The surface that the antibody Fv covers on this archaeal transcription elongation factor consists of a helix and the cysteine-bearing loops beside it.

Target sequence: MGRRRKKIIKLPKKRVPTVFLCPSCGKEAIKVEIDRKSNTATVKCGSCGLTREVKIKSIYGEVDAYCMFIDSYYVSSEAPADESGEREG

Starting Fv: VH: QVQLVESGPEMRKPGESLKISCKTSGYNFALSYIAWVRQLPGKGLQWMGIISAFSGAKRYHPSVQGHVTMSTDSSLTTAYLQWSSLKASDTGIYYCARKPFFGPERFGFGSWGQGTLVTVSS VL: DIQLTQSPDSLAVSLGERATINCKSSQSLLLSRSGRNQLAWYQHKSGQPPKLLFFWASNRASGVSDRFSGSGSGTDFTLTIDNLQAEDVALYYCQHNLRGIFNFGQGTKLEIK

The two are predicted to dock like this:
């Protein structure tokens, strides 16, 4: 069902990252799962338990979703009080 | 070859606007941050802020929040720093620097522009 | 906020000798699960942009002479320059990059005695 939305990686040809660096704990333990129905991705660190959900565009892969997560982690600032909780992209 | 090329020196009076640029090449612009770092006369390096070329998300150092604006143009692979109203105390050298999303270089600012001298005086 | 304090503010060292620059952080920069310290060192020569020397406190950046070394962990870090050369005259900065903040120490001026 969702395989057209997720690239199938053949192991012996090219290495495509299946885990990413966790910015909170520094381990290479972040995994990304994309939900094409909701256009979101769940980002979870298998080491420290950090979990985030990020909005994605329909064309985003796991790397793009990770970049959205890293942006929310490193460069997000709190919105002004009158625009509470929403990050500028 | 990664390159960051900044716009040339600027002279302005207090209250004037200014937009300086950092043109990049040799890498995927969308997979990096651009940081701005300044050196005021007699002072050390000061981090001013960082912008994601991926999403446009930004963080400013509190000392410049509300005084400067960072932006990017992905079609021109260029980052910008701008003031709507310059102060004499803005006189200094302004550097752009790259922080990639990936690779060992992402843990520091490994590529820099040559610096833009901004002089603000009456 | 994390404050970085370098010492000394300036030093003069004879050619061929060792220069030592210290950086102290008000909070630990160590990510304990990875063992990595979120600290970088830079060289800033007059008329040039800053140059990255080390990331993760001790990992040498590309093009940096092996006369330079970075060490330390947690809150105390050291940049060492062995066999000092004239081209090493510069300002030196530590920088943390913890939690999306990229502040520099105040800098240390290195001169030839």
């Amino acid at each position: 069902m969702g395989r057209r939305r997720k690239k199938i990686i053949k192991l012996p040809k090219k290495r495509v990252p299946t885990v990413f660096l966790c910015p909170s704990c520094g381990k290479e333990a972040i995994k990304v799962e994309i939900d094409r129905k909701s256009n979101t991705a769940t980002v979870k660190c298998g080491s420290c338990g950090l979990t985030r959900e990020v909005k994605i565009k329909s064309i985003y892969g796991e790397v793009d979703a990770y970049c959205m997560f890293i942006d929310s982690y490193y460069v997000s600032s709190e919105a002004p009080a009158d625009e509470s909780g929403e990050r500028e992209g | 070859q990664v390159q960051l090329v900044e716009s040339g020196p600027e002279m302005r009076k207090p209250g004037e606007s200014l937009k300086i640029s950092c043109k990049t090449s040799g890498y995927n612009f969308a997979l990096s941050y651009i940081a701005w770092v300044r050196q005021l006369p007699g002072k050390g390096l000061q981090w001013m802020g960082i912008i994601s070329a991926f999403s446009g998300a930004k963080r400013y150092h509190p000392s410049v929040q509300g005084h400067v604006t960072m932006s990017t143009d992905s079609s021109l692979t260029t980052a910008y720093l701008q003031w709507s109203s310059l102060k004499a105390s803005d006189t200094g050298i302004y550097y752009c620097a790259r922080k990639p999303f990936f690779g060992p270089e992402r843990f520091g600012f490994g590529s820099w522009g040559q610096g833009t001298l901004v002089t603000v005086s009456s | 906020d994390i404050q970085l304090t370098q010492s000394p503010d300036s030093l003069a060292v004879s050619l061929g000798e060792r220069a030592t620059i210290n950086c102290k952080s008000s909070q630990s920069l160590l990510l304990s699960r990875s063992g990595r310290n979120q600290l970088a060192w830079y060289q800033h020569k007059s008329g040039q942009p800053p140059k990255l020397l080390f990331f993760w406190a001790s990992n040498r950046a590309s093009g940096v002479s092996d006369r330079f070394s970075g060490s330390g962990s947690g809150t105390d870090f050291t940049l060492t320059i062995d066999n000092l050369q004239a081209e090493d005259v510069a300002l030196y900065y530590c920088q943390h990059n913890l939690r999306g903040i990229f502040n520099f120490g105040q800098g240390t001026k290195l001169e030839i005695k």

Residues are numbered sequentially along each chain, with H: marking the heavy chain, L: the light chain and no prefix the target. The helix, V63 to V75, presents largely nonpolar side chains around the acidic D71, while the loops include F20 to G26 and C48. All structures and effects described here are computed, and none has been confirmed by experiment. Each mutant is made from and compared with the template, the best design up to that point.

## Mutant 1

H:Y33S with H:F54M comes out far behind the starting design in the prediction. In the template, H:Y33 lies against I70 and hydrogen-bonds to D71, while H:F54 covers Y60, D64, C67 and M68. The mutant cannot be placed reliably, perhaps because losing both rings removes too much of the surface facing the helix.

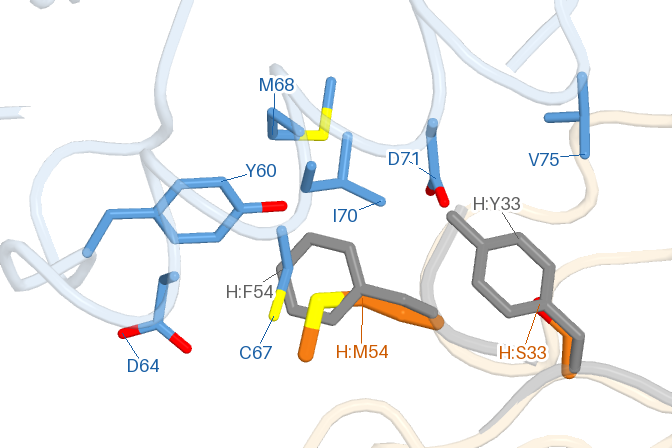
H:Y33S and H:F54M are overlaid on the template pose near Y60, C67, I70 and D71, with old side chains gray, new ones orange and target residues blue. Dashes in these pictures mark polar contacts in a single prediction; the discussion ignores those that don't recur across predictions.

## Mutant 2

Computed binding goes down sharply with H:S52N and H:F102L, and no dependable pose emerges. H:S52 donates a hydrogen bond to D71 in the template, and H:F102 sits among F20, V63, Y66 and C67. Asparagine may be too long for that bond, or leucine too small for that hydrophobic patch.

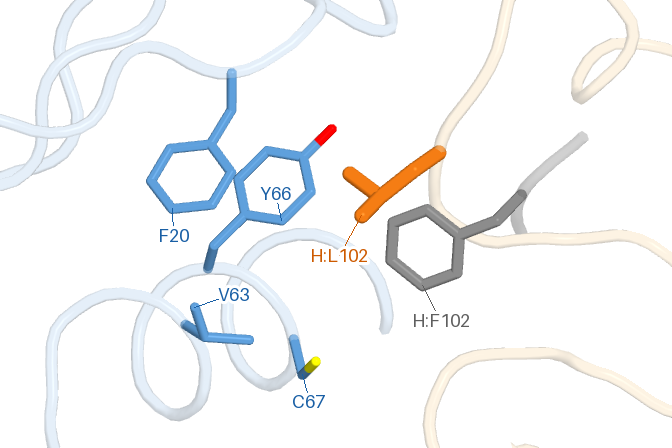
H:F102L is shown with F20, V63, Y66 and C67.

## Mutant 3

The combination of H:A57I, H:R106M and L:Q38R is predicted to be advantageous and becomes the template. H:I57 keeps the contact with V75 using a larger nonpolar group. H:M106 gives up a salt bridge to E28, retains L21 and adds P23. L:R38 hydrogen-bonds to S24 and Y73, where glutamine has no consistent partner. These additions plausibly outweigh the lost salt bridge, but the pose also moves, and no single change can be credited.

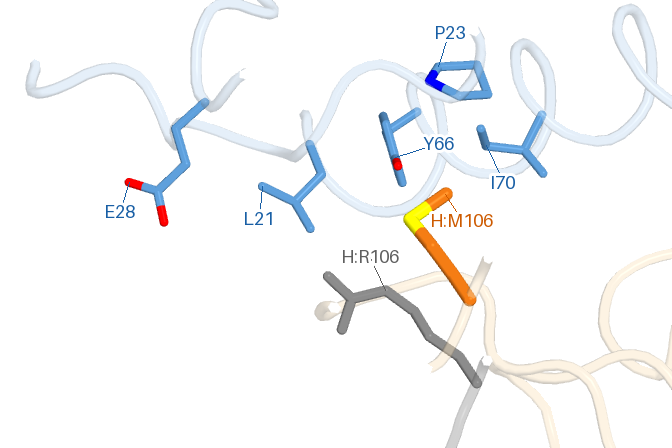
H:R106M is shown with L21, P23, E28, Y66 and I70.

## Mutant 4

Together, H:L31I, H:F54L and H:G103P are predicted to be severely damaging. H:L31 only grazes the helix and H:G103 only grazes L21, whereas H:F54 covers a broad patch. With the mutant's placement uncertain, losing that ring is one possible cause, and a proline constraining CDR-H3 is another.

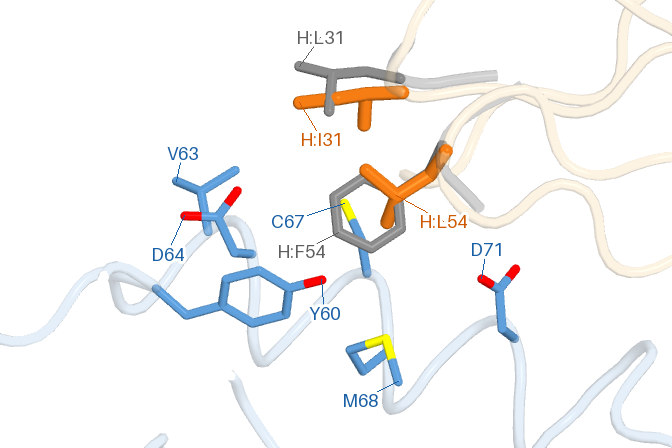
H:F54L and H:L31I are overlaid on the template pose beside Y60, V63, D64, C67 and M68.

## Mutant 5

H:I57R and H:F107K leave the design far behind in the prediction, without a trustworthy pose. The original isoleucine meets V75, and the phenylalanine rests against L21, P23 and G26. Both changes bring positive charge to nonpolar surfaces, where shedding water probably earns little in return.

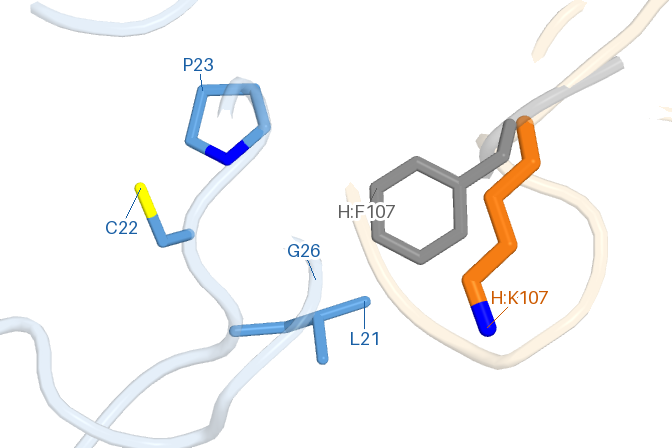
H:F107K is shown with L21, C22, P23 and G26.

## Mutant 6

With H:F54T, L:L31I and L:S34L, computed binding drops steeply and the complex is poorly defined. Threonine is unlikely to span the patch under H:F54, and leucine cannot reproduce a hydroxyl bond from L:S34 to the S24 backbone. L:L31 makes only glancing contact in the template, so it has less to lose.

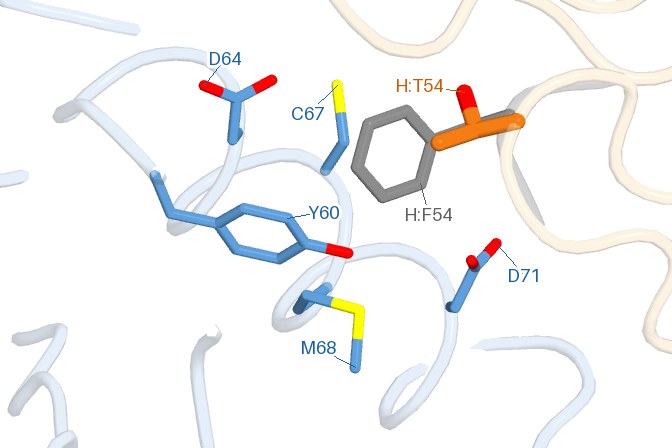
H:F54T is overlaid on the template pose with Y60, D64, C67 and M68.

## Mutant 7

The prediction puts H:S55H, H:G103I and H:F107N far behind the template and settles on no clear pose. Histidine replaces a small hydrogen-bond partner of D71, isoleucine adds bulk near L21, and asparagine removes the ring lying on L21, P23 and G26. Either crowding or lost hydrophobic contact could be responsible.

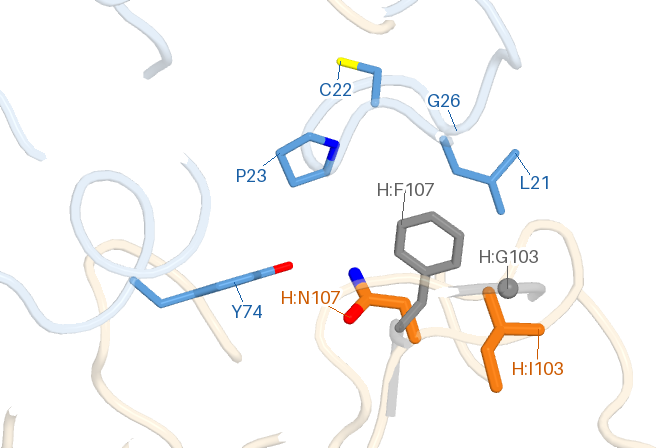
H:F107N and H:G103I are overlaid on the template pose near L21, P23, G26 and Y74.

## Mutant 8

H:S52A, H:R59K and L:R38F are strongly damaging in the prediction, which yields no reliable placement. Alanine lacks the hydroxyl that bonds to D71, and phenylalanine cannot supply the hydrogen bonds of L:R38 to S24 and Y73. These polar losses seem likelier causes than the conservative change at H:R59, which only brushes Y74 and S76.

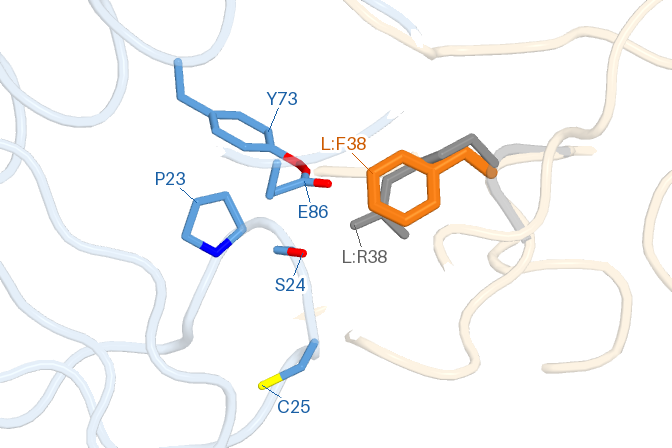
L:R38F is overlaid on the template pose beside P23, S24, C25 and Y73.

## Mutant 9

Computed binding goes up with H:Y33M and H:F101H, and both are carried forward. H:M33 keeps the tyrosine's contacts with I70, Y74 and V75 but loses its hydrogen bonds to I70 and D71. H:H101 stays against C67 and I70, drops a backbone bond to Y66 and gains a hydrogen bond to D71. The changes may therefore be complementary, with histidine satisfying the carboxylate while flexible methionine fits the nonpolar surface. Nearby, H:I50 now reaches V75.

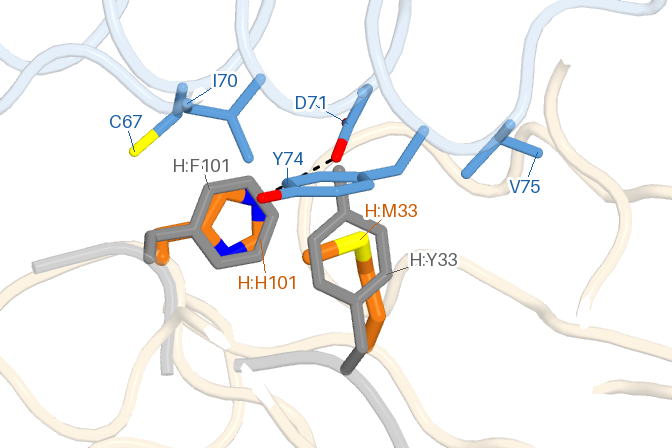
H:Y33M and H:F101H are shown with C67, I70, D71, Y74 and V75.

## Mutant 10

H:M33W paired with L:R36Y comes out behind in the prediction. Tryptophan keeps the methionine's partners and adds D71, but H:I50 loses V75, H:S52 no longer nestles against D71, and H:M106 loses P23. L:Y36 touches C25 and G26 without the arginine's hydrogen bond to the C25 backbone. The cost may lie in that bond or in the indole displacing its neighbours.

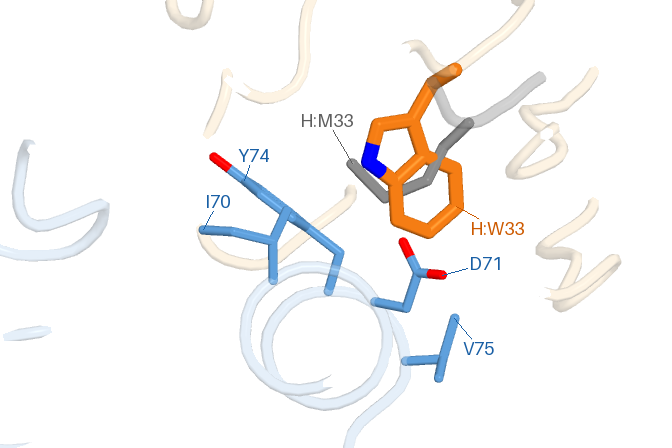
H:M33W is shown with I70, D71, Y74 and V75.

## Mutant 11

L:R99N with L:G100Y comes out ahead in the prediction and becomes the template. L:N99 gives up the arginine's contact with A79. Where glycine only skims Y74 and S76, L:Y100 lies along Y73 to S76, and H:R59 moves its hydrogen bond from the backbone of S76 to that of V75. Better coverage of the helix end is a likely explanation, although the changes are not tested separately.

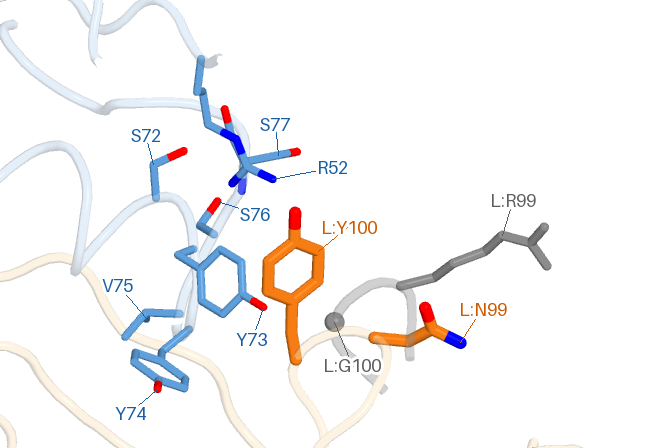
L:G100Y and L:R99N are shown with R52 and S72 to S77.

## Mutant 12

Computed binding falls a long way with H:K99M, H:M106G and L:Y100G. H:M99 still meets Y74, but H:G106 abandons L21, P23 and I70, and L:G100 keeps little hold on the helix end. The pose shifts, plausibly because side chains are stripped from two parts of the interface at once.

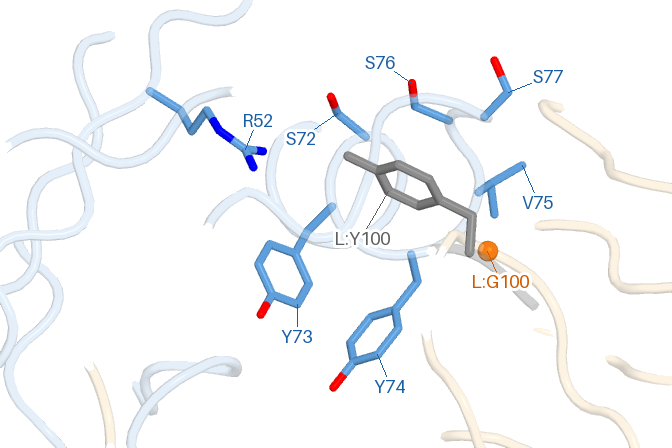
L:Y100G is shown with R52 and S72 to S77.

## Mutant 13

H:A30E and L:Y100V are predicted to be tolerated, leaving the template unchanged. Neither residue at H:30 engages the target consistently. Valine only brushes the stretch that tyrosine covers, and in a shifted pose H:M106 loses L21 but gains a backbone hydrogen bond to Y74. This rearrangement may compensate, suggesting that L:100 need not be aromatic.

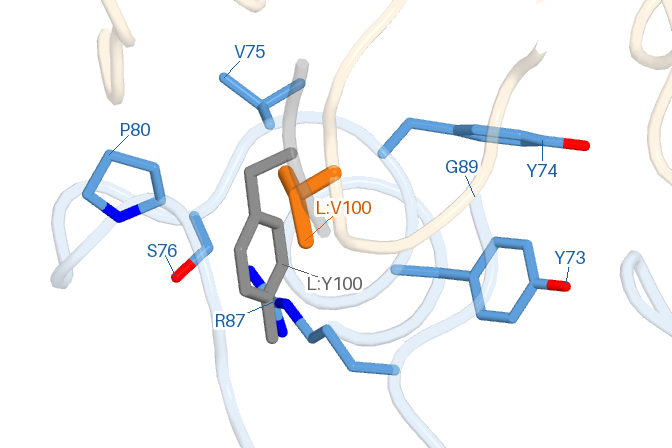
L:Y100V is shown with Y73 to S76 and P80.

## Mutant 14

H:N28W with L:R33S comes out about level in the prediction and is not retained. Tryptophan gains a contact with P12 that asparagine lacks, while serine loses most of the arginine's contact with C48 and G49. The effects may cancel, or both peripheral sites may matter little.

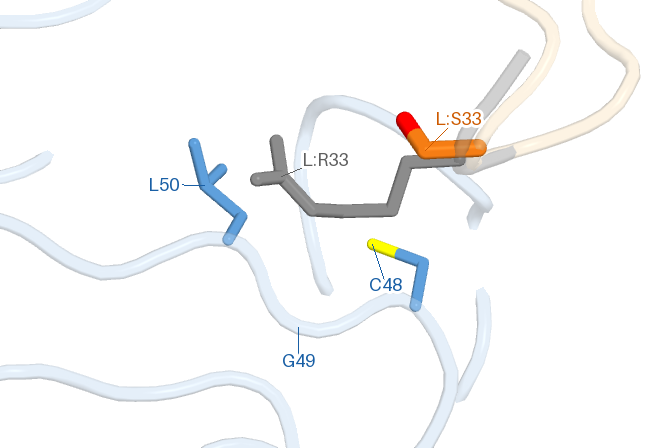
L:R33S is shown with C48, G49 and L50.

## Mutant 15

H:M33V, H:H101F and H:G103V are predicted to be highly damaging. The shorter H:V33 loses I70 and Y74 and scarcely reaches V75. H:F101 keeps C67 and I70 but has no bond to D71, and H:V103 remains marginal at L21. The pose moves, and H:F102 parts from V63 and C67. Neither H:33 nor H:101 now hydrogen-bonds to D71, which may compound the lost packing.

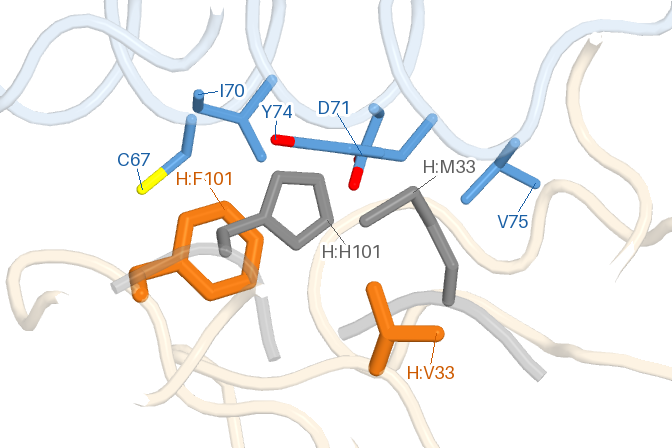
H:H101F and H:M33V are shown with C67, I70, D71, Y74 and V75.

## The resulting design

Mutant 11 is the best design overall and comes out far ahead of the start in the prediction. It carries H:Y33M, H:A57I, H:F101H, H:R106M, L:Q38R, L:R99N and L:G100Y.

Final Fv: VH: QVQLVESGPEMRKPGESLKISCKTSGYNFALSMIAWVRQLPGKGLQWMGIISAFSGIKRYHPSVQGHVTMSTDSSLTTAYLQWSSLKASDTGIYYCARKPHFGPEMFGFGSWGQGTLVTVSS VL: DIQLTQSPDSLAVSLGERATINCKSSQSLLLSRSGRNRLAWYQHKSGQPPKLLFFWASNRASGVSDRFSGSGSGTDFTLTIDNLQAEDVALYYCQHNLNYIFNFGQGTKLEIK

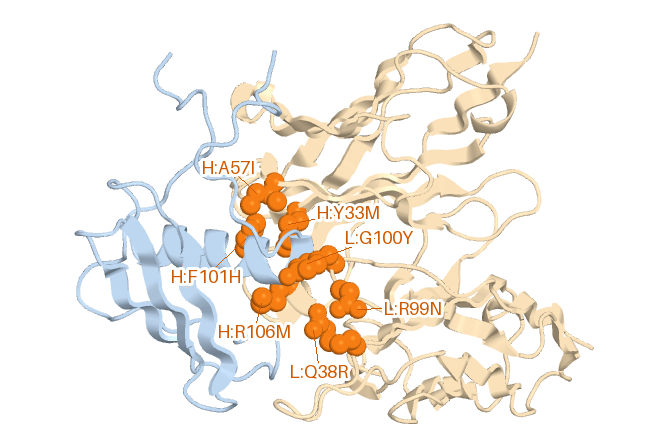
The final complex has the target in pale blue and the binder in pale orange, with side chains that differ from the start as orange spheres.

The predictions favor hydrophobic coverage of the helix combined with polar partners for D71, although the grouped changes make each position's role an inference. Aromatic H:F54 and H:F102 cover the early turns, while nonpolar H:M33 and H:I57 cover the region around V75. D71 is met by the small hydroxyl groups of H:S52 and H:S55 and by H:H101. At the helix end, designs with tyrosine or valine at L:100 fare better than those with glycine.

Along the neighbouring loop, the favored arrangement places nonpolar H:M106 and H:F107 over L21 and P23. Hydrogen-bond donors at L:34, L:36 and L:38 serve S24, C25 and the nearby helix residue Y73.

The predictions disfavor combinations that remove the rings at H:54, H:102 or H:107, put charge at H:57 or H:107, or take a donor from D71 without supplying another. Designs with serine, valine or tryptophan at H:33 also fall behind, as does every design that replaces H:G103.